Side-chain changes in a minibinder for a Microgenomates protein

The target is a pyridoxamine 5'-phosphate oxidase N-terminal domain-containing protein from the Microgenomates group, with this sequence: MIKITDQQKRLIEEKAIALATADLNSTPNVVGVACCKVVDDNKILITDNYMNKTRKNLLENKKIAIAVWSRDEKEGYQFKGMAEYLKSGEWKKMVDSDPDNEGLSHKAAVLITVEEIWDLVSPKLLAAK

The starting design is a 78-residue minibinder: SKPRVARKLRKILAIIPGHPDYAQDALRLIKKYFGDEVDLAKYGVSDDELENPNPSDDQKQVLAKKARGAIKAVLALN

This is the structural model for those sequences.
């Protein structure tokens, strides 16, 4: 069972995260994301404010990875899973009403179902579905 | 609130070199929440730049450099 811990949630919500996507030819893309929250035991919600290549990849390939870390706290985690790109519905309404998205474009919600969690400091698998 | 916006600006500062699109929105947030504490004109930001509804890619890069300075000034106060 995947369960994102409170420590992992705190880091995801405090830090900018790196989001990796790829097209169907396995060409990777990595961007920084400022608007990312844990919304369920196994779900991470990202707001699409200014995605370009990332959006293009997500529309054809749902596989993603996230990295988040704190040099000062010597913590780091990797999350792997599947993303849904949502331009309407309950998750879109949630990103539209989120005070943390005030003044940003919030074009869509990217809902990630986490399938694996890895520790990056002492590299090991922490959880898998 | 000012603490929530400052926290958002810290995240934006971390990514803005690769995401100049955030610059104008960040500067508008600074004006709204920290305008009495940080003078955006001292960072070369004009009202025309803040009000431009569709900045070009070059204009976004210029704003991103200015935004980095202004965000750092806000964070030094918090």
């Amino acid at each position: 069972m995947i369960k994102i811990t409170d420590q992992q949630k705190r880091l995801i919500e405090e830090k900018a995260i790196a989001l990796a996507t790829a097209d169907l030819n396995s060409t990777p893309n990595v961007v920084g994301v400022a608007c990312c929250k844990v919304v369920d035991d196994n779900k991470i919600l990202i707001t699409d404010n200014y995605m370009n290549k990332t959006r293009k990849n997500l529309l054809e390939n749902k596989k993603i990875a996230i990295a988040v870390w704190s040099r000062d706290e010597k913590e780091g985690y990797q999350f792997k899973g599947m993303a849904e790109y949502l331009k309407s519905g309950e998750w879109k309404k949630m990103v539209d009403s989120d005070p943390d998205n005030e003044g940003l474009s919030h074009k869509a919600a990217v809902l990630i179902t986490v399938e694996e969690i890895w520790d990056l400091v002492s590299p090991k698998l922490l959880a898998a579905k | 609130s000012k603490p929530r916006v400052a926290r958002k600006l810290r995240k934006i500062l971390a990514i803005i070199p690769g995401h100049p699109d955030y610059a104008q929105d960040a500067l508008r947030l600074i004006k709204k929440y920290f305008g009495d504490e940080v003078d955006l004109a001292k960072y070369g930001v004009s009202d025309d730049e803040l009000e431009n509804p569709n900045p070009s890619d070059d204009q976004k890069q210029v704003l991103a450099k200015k935004a980095r300075g202004a965000i750092k000034a806000v964070l030094a106060l918090n």

The site on the target spans three stretches: E13 to A16, the mostly strand residues V31 to C35, and the loop from P99 to L104, which includes the acidic D100 and E102. The target's N49 and Y50 contribute from another loop.

The binder's first helix presents R4 to P99 and D100, K8 to A34, C35 and D100, K11 to E13, E14, K15 and A34, and I15 to G32 and A34. Its loop residue H19 hydrogen-bonds to the backbone of G32. On the binder's second helix, D21, Y22 and D25 gather around the target's Y50, the last two also touching L104, while L29, K32 and Y33 meet E102.

All structures and binding outcomes here come from computation, and none has been measured. Each trial changes the best design so far, called the reference, and is compared with it.

Trial 1. Changing A to Y at position 14 and D to Q at position 25 is predicted to be damaging. On the binder's first helix, Y14 rests against the target's A16, which alanine only grazes. On the second, Q25 keeps contact with L104 but exchanges the aspartate's hydrogen bond to Y50 for one to the E102 backbone. The binder's R4, Y22 and L29 also lose packing against D100, N49 and E102, respectively. The larger side chains may disturb the fit, though either could be responsible. The starting design remains the reference.

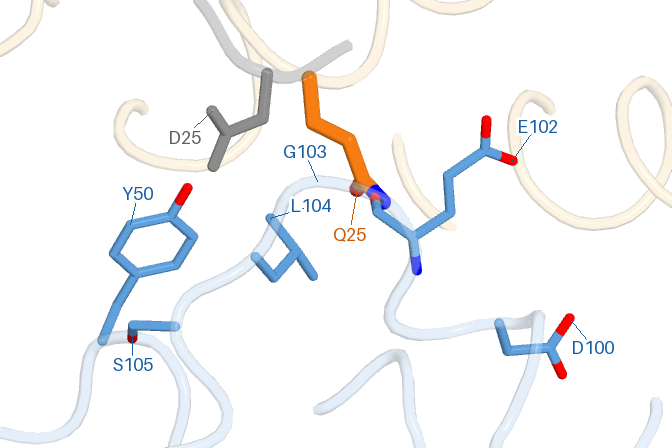
D to Q at binder position 25, with the old side chain in gray, the new one in orange and target residues, including Y50, E102 and L104, in blue. Here and below, any dashes link polar atoms that lie close in one sampled model; some don't hold up in repeat predictions, and the text doesn't count them.

Trial 2. D to L at position 21, together with Y to R at position 33, is computed to be strongly unfavorable. In the reference, D21 lies against the target's Y50, and Y33 both touches and hydrogen-bonds to E102. Arginine might seem a natural partner for that glutamate, but it lacks tyrosine's ring and has a different reach. The variant has no reliable modelled placement, so its contacts cannot say which change is at fault. Neither is kept.

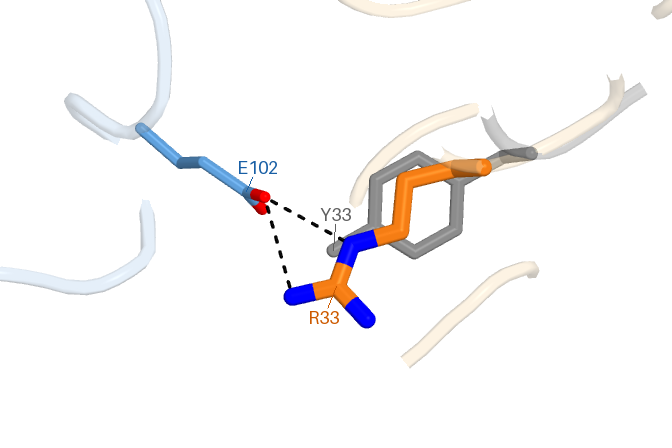
Y to R at binder position 33, shown with the target's E102.

Trial 3. With K to E at position 8 and Y to N at position 33, the binder is predicted to bind far more weakly. The reference's K8 hydrogen-bonds to the backbones of the target's A34 and D100. Glutamate cannot donate such bonds and would bring negative charge close to D100, while asparagine may be too short to replace Y33 at E102. Both explanations are inferences, as the complex cannot be modelled with confidence. The reference stays as it is.

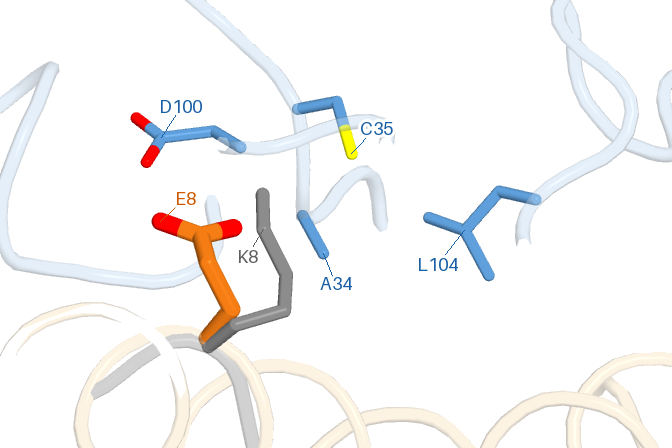
K to E at binder position 8, among the target's A34, C35, D100 and L104.

Trial 4. The combination of K to R at position 11 and D to P at position 21 scores below the reference. R11 preserves the lysine's contacts and adds a hydrogen bond to the target's A34 backbone and a salt bridge to D100. P21 still touches Y50, but the binder's I15 loses contact with A34, and its Y22 with N49. Added polar contacts therefore do not guarantee a better design when packing is lost alongside them. The pair is dropped.

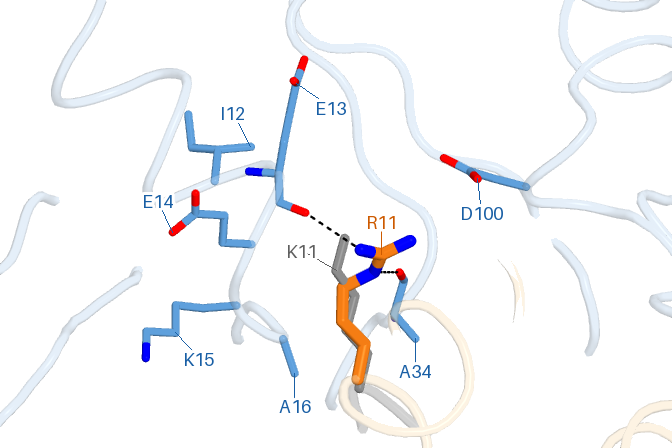
K to R at binder position 11, with the target's I12 to A16, A34 and D100.

Trial 5. Y to F at position 22 is predicted to be advantageous. This second-helix ring sits against the target's N49, Y50 and L104 before and after the change, and the only contact lost is between the binder's D25 and G103. The tyrosine hydroxyl has no hydrogen bond to the target, so removing it may spare the cost of burying an unpartnered polar group. F22 is carried into the new reference.

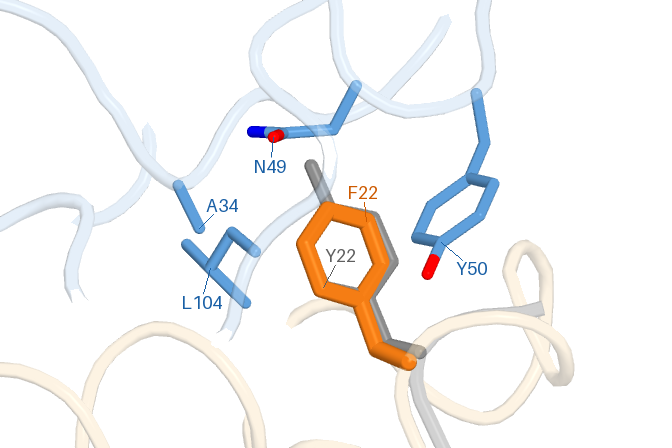
Y to F at binder position 22, beside the target's N49, Y50 and L104.

Trial 6. A variant with I to V at position 12 and F to L at position 22 scores far below the reference. Position 12 only brushes the target's A34 with either side chain. L22 holds on to Y50 but no longer reaches N49 or L104, although the binder's D25 regains G103. Loss of the broad aromatic face is a plausible cause, but the valine may contribute as well. Both changes are discarded.

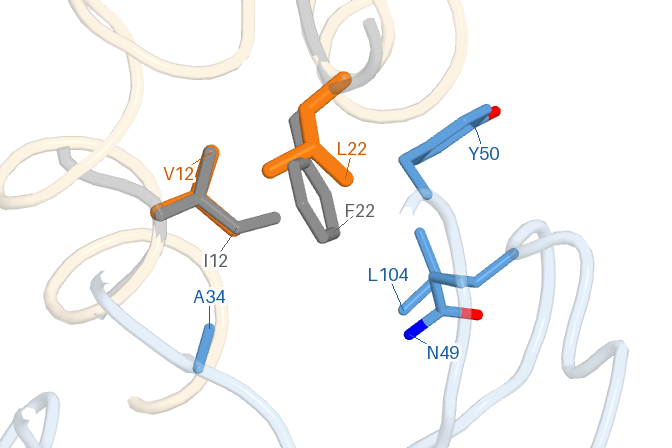
F to L at binder position 22 and I to V at position 12, with the target's A34, N49, Y50 and L104.

Trial 7. H to Q at position 19 is predicted to be tolerated, with essentially no gain or loss. Glutamine reproduces this loop residue's hydrogen bond to the target's G32 backbone. The histidine's contact with V31 disappears, as does one between the binder's I15 and V33, suggesting that these matter little here. The reference retains H19.

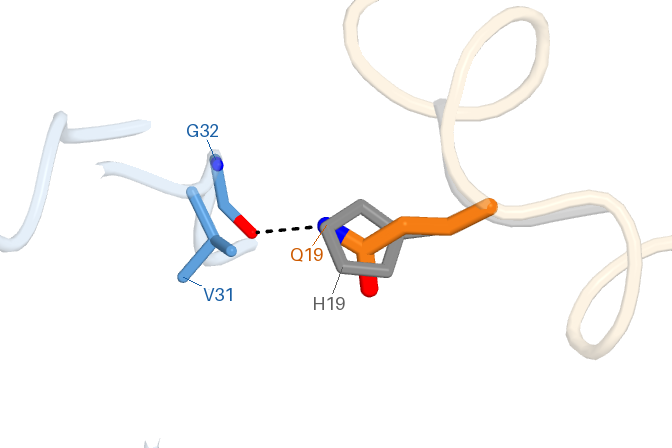
H to Q at binder position 19, next to the target's V31 and G32.

Trial 8. Replacing R to D at position 4 and D to E at position 25 is predicted to be very harmful. The reference's R4, early in the first helix, lies against the target's P99 and forms a salt bridge with D100, so aspartate would turn attraction into likely repulsion. E25 lengthens the side chain that hydrogen-bonds to Y50. No trustworthy binding arrangement emerges, and the two effects cannot be separated. The reference is unchanged.

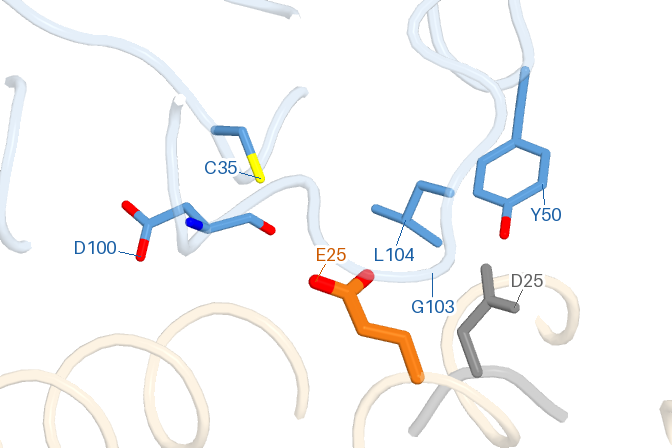
D to E at binder position 25, with target residues including Y50, G103 and L104.

Trial 9. After D to S at position 25, the design is predicted to bind more weakly. Serine hydrogen-bonds to the target's G103 backbone, but gives up the aspartate's bond to Y50 and its contact with L104. The binder's K8 also loses touch with C35. A small polar side chain apparently offers too little in exchange, and D25 stays.

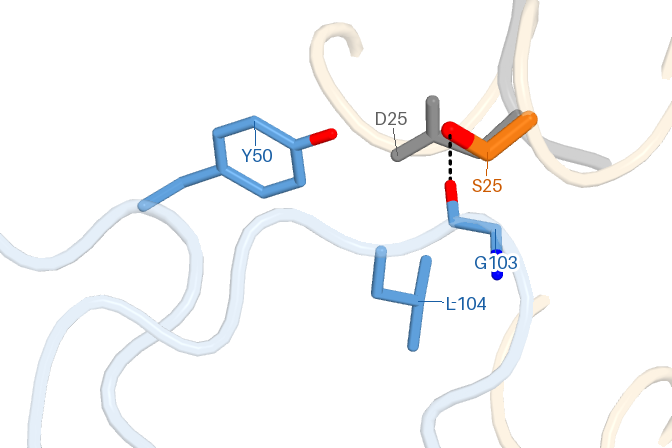
D to S at binder position 25, near the target's Y50, G103 and L104.

Trial 10. D to P at position 25 is computed to be favorable. Like serine, proline loses the hydrogen bond to the target's Y50, but it keeps contact with L104. Elsewhere, the binder's K8 bonds to the D100 backbone and leaves C35, while F22 leaves N49. A compact nonpolar ring may suit the neighboring leucine, and proline could also adjust the shape of the second helix. Removing the negative charge is unlikely to be the whole explanation, since serine does that too. P25 joins the reference.

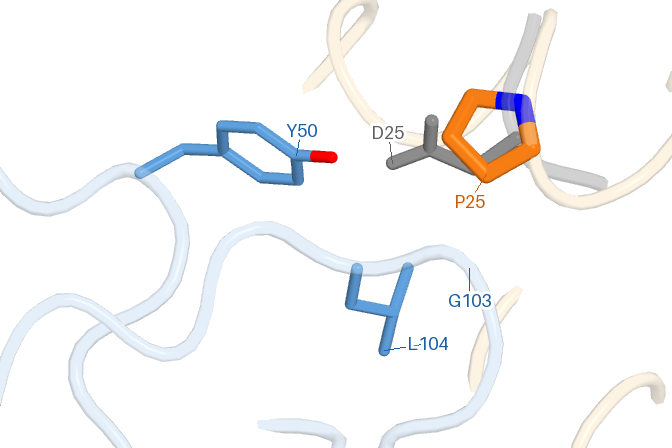
D to P at binder position 25, with the target's Y50, G103 and L104.

Trial 11. Pairing R to V at position 4 with Y to I at position 33 is predicted to be severely damaging. In the current reference, R4 hydrogen-bonds to the target's P99 backbone and forms salt bridges with D100 and E102, while Y33 hydrogen-bonds to E102. Neither branched hydrocarbon can make these polar interactions. That may explain why the variant finds no convincing position on the target, though each change's share is unknown. Neither goes forward.

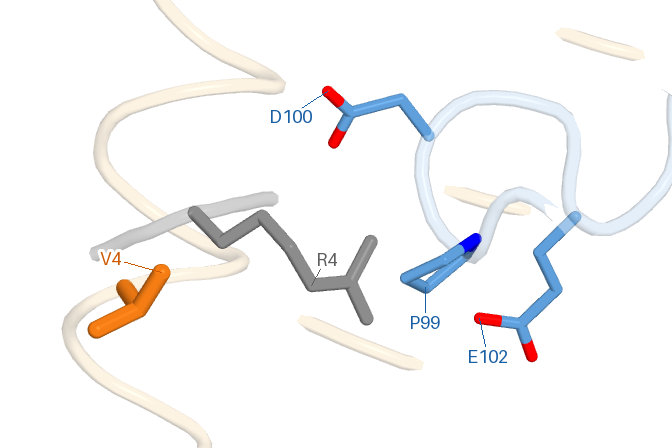
R to V at binder position 4, with the variant overlaid on the earlier design's pose beside the target's P99, D100 and E102.

Trial 12. P to S at position 17 is predicted to be harmless, leaving the design about level with the reference. This position on the binder's first helix has no consistent contact with the target as either residue. The binder's I15 loses its contact with V33, to little apparent effect. The reference keeps its proline.

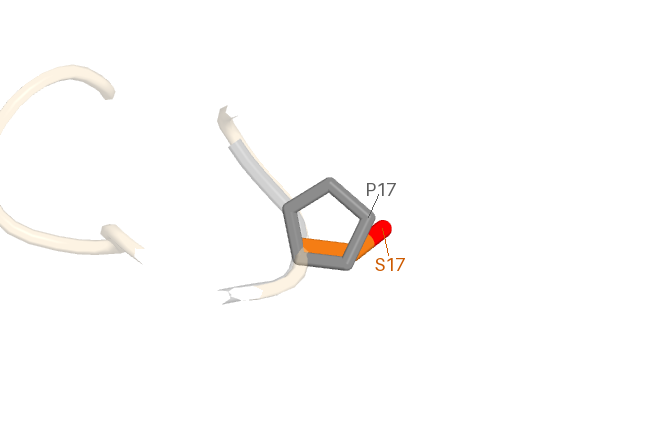
P to S at binder position 17, with no target residue near enough to be drawn.

Trial 13. K to Q at position 8, combined with P to S at position 17, scores above the reference. Q8 still touches the target's D100 and hydrogen-bonds to its backbone, but lacks the lysine's bond to A34. S17 remains clear of the target, and the binder's R4 and I15 lose packing against D100 and V33, respectively. Because S17 alone makes no difference on the same reference, Q8 is the likely source of the gain, although the contacts do not explain it. Both changes are kept.

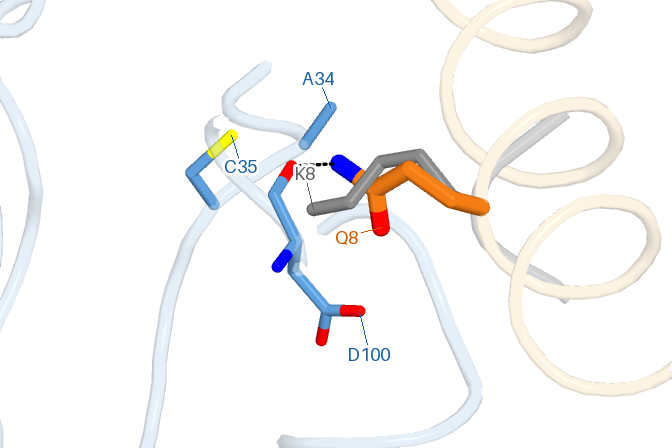
K to Q at binder position 8, with the target's A34, C35 and D100.

Trial 14. With K to R at position 11 and H to Q at position 19, the binder is predicted to bind more tightly. R11 retains the backbone hydrogen bonds to the target's E13 and A34 and the packing against E14, K15 and A34, and it adds a salt bridge to D100. Q19 keeps the bond to G32 and lets go of V31. Arginine's longer reach offers a plausible explanation, especially as Q19 is neutral in trial 7. However, that trial uses an earlier reference, and R11 is never tested alone. The pair enters the reference.

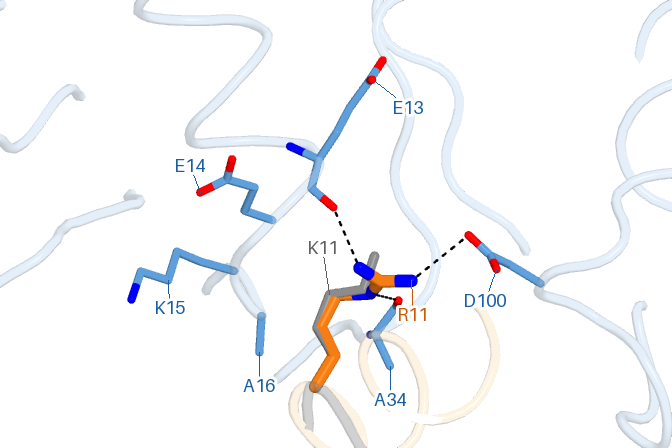
K to R at binder position 11, among the target's E13 to A16, A34 and D100.

Trial 15. F to M at position 22 and P to M at position 25 are together computed to be highly unfavorable. In the reference, F22 lies against the target's Y50 and L104, and P25 also meets L104. Methionine preserves their nonpolar character but replaces both rings with flexible chains. The resulting complex is too uncertain to interpret, yet the outcome suggests that this patch needs shape as well as hydrophobicity. The reference stands.

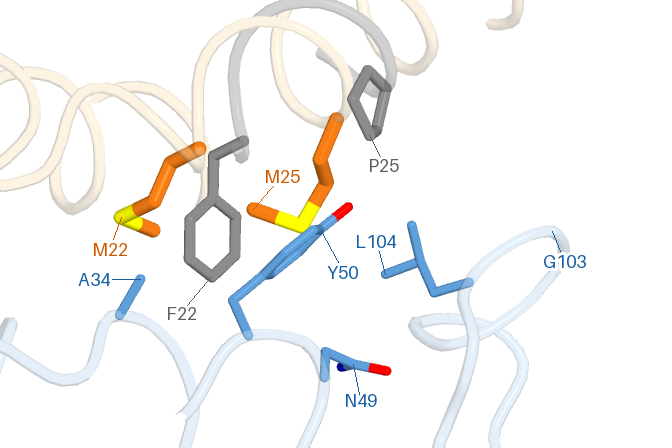
F to M at binder position 22 and P to M at position 25, with target residues including Y50, G103 and L104.

Trial 16. I to R at position 12 is predicted to be harmful. Where isoleucine only skims the target's A34, arginine reaches L104 and hydrogen-bonds to the D100 backbone. Meanwhile, the binder's Q8 switches its bond from D100 to A34, and R11 loses its D100 salt bridge while gaining contacts with the target's I12 and E13. The new arginine seems to compete with its neighbors for D100. The binder keeps its isoleucine.

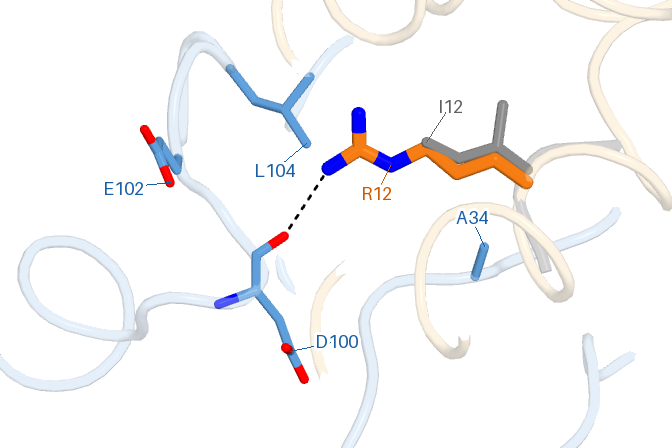
I to R at binder position 12, with the target's A34, D100, E102 and L104.

Trial 17. The change of P to W at position 25 scores below the reference. Tryptophan touches the target's G103 as well as L104 and hydrogen-bonds to the E102 backbone. However, the binder's L29 loses E102, and Q8 and R11 rearrange as in trial 16, giving up their hydrogen bond and salt bridge to D100. The bulky ring may shift the binder against this loop, at a cost its own contacts do not repay. P25 is retained.

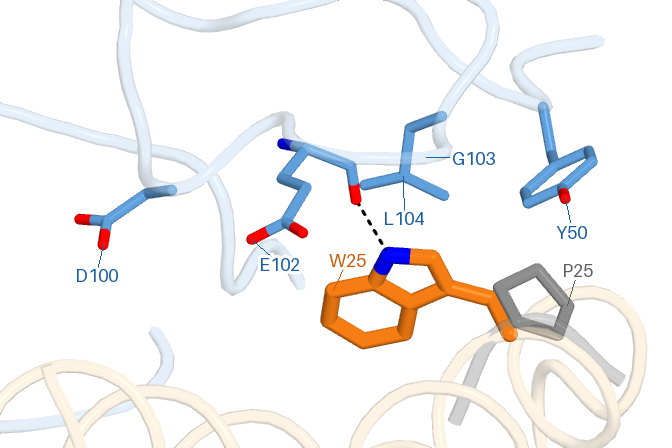
P to W at binder position 25, with the target's Y50, D100 and E102 to L104.

Trial 18. P to A at position 3 and D to A at position 58 are predicted to be tolerated together, with no clear shift either way. The positions lie on the binder's first and fourth helices, and neither makes lasting contact with the target before or after the change. That is consistent with the neutral result, and the reference remains the same.

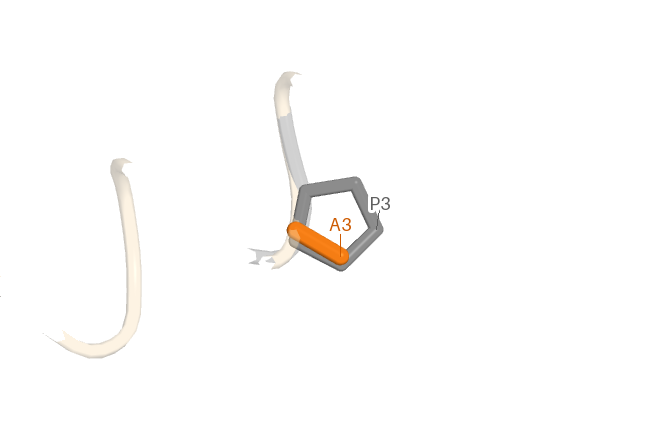
P to A at binder position 3, with no target residue close enough to appear.

Trial 19. A design with R to Y at position 4 and F to Q at position 22 is predicted to bind much more weakly. Tyrosine cannot replace the arginine's salt bridge to the target's D100, and glutamine puts a polar amide where an aromatic ring meets Y50 and L104. Either loss could matter, and no dependable model of the complex is available to distinguish them. Both changes are set aside.

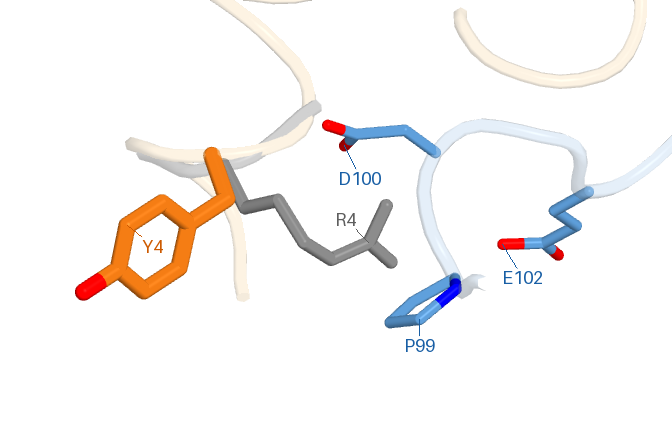
R to Y at binder position 4, with the variant superimposed on the earlier design's pose near the target's P99, D100 and E102.

The best design overall comes from trial 14 and differs from the start by Q8, R11, S17, Q19, F22 and P25. It is predicted to bind far more tightly than the starting design, with a confidently modelled interface.

Its sequence is: SKPRVARQLRRILAIISGQPDFAQPALRLIKKYFGDEVDLAKYGVSDDELENPNPSDDQKQVLAKKARGAIKAVLALN

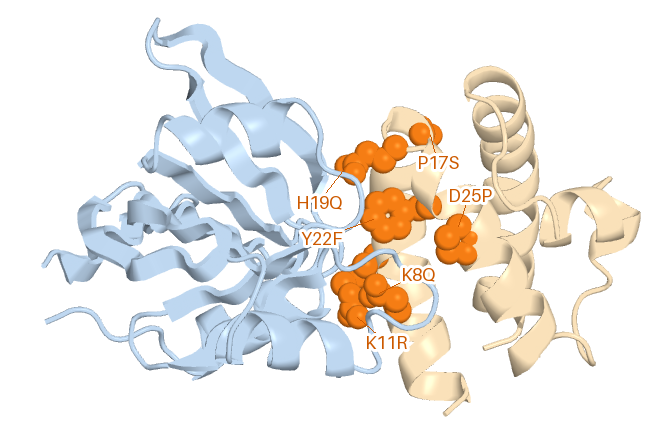
The whole final complex, with the target in pale blue, the binder in pale orange and the side chains that differ from the start as orange spheres.

Against this target, the predictions favor a first helix that surrounds D100 with complementary partners: arginines at binder positions 4 and 11 for salt bridges, and glutamine at position 8 for a backbone hydrogen bond. R11 also ties the binder to the target's E13 and A34 backbones. The binder's I15 covers G32 and A34, and either histidine or glutamine at position 19 can bond to G32.

On the second helix, the predictions favor phenylalanine at position 22 against the target's Y50 and L104, and a compact proline at position 25 against L104. The binder's D21 borders Y50, while L29, K32 and Y33 give E102 nonpolar contact, a positive charge and a hydrogen-bond donor. I15, L29 and K32 are never varied, so their roles rest on modelled contacts alone.

The predictions argue against replacing the binder's R4 or Y33, removing the aromatic ring at position 22, or placing acidic side chains near the target's D100, although all of that evidence comes from paired changes. Single changes argue against serine or tryptophan at position 25 and arginine at position 12. Positions 3, 17 and 58 make no steady contact and appear tolerant of the changes tried. Overall, the predictions favor side chains that fit while preserving their neighbors' interactions with the target.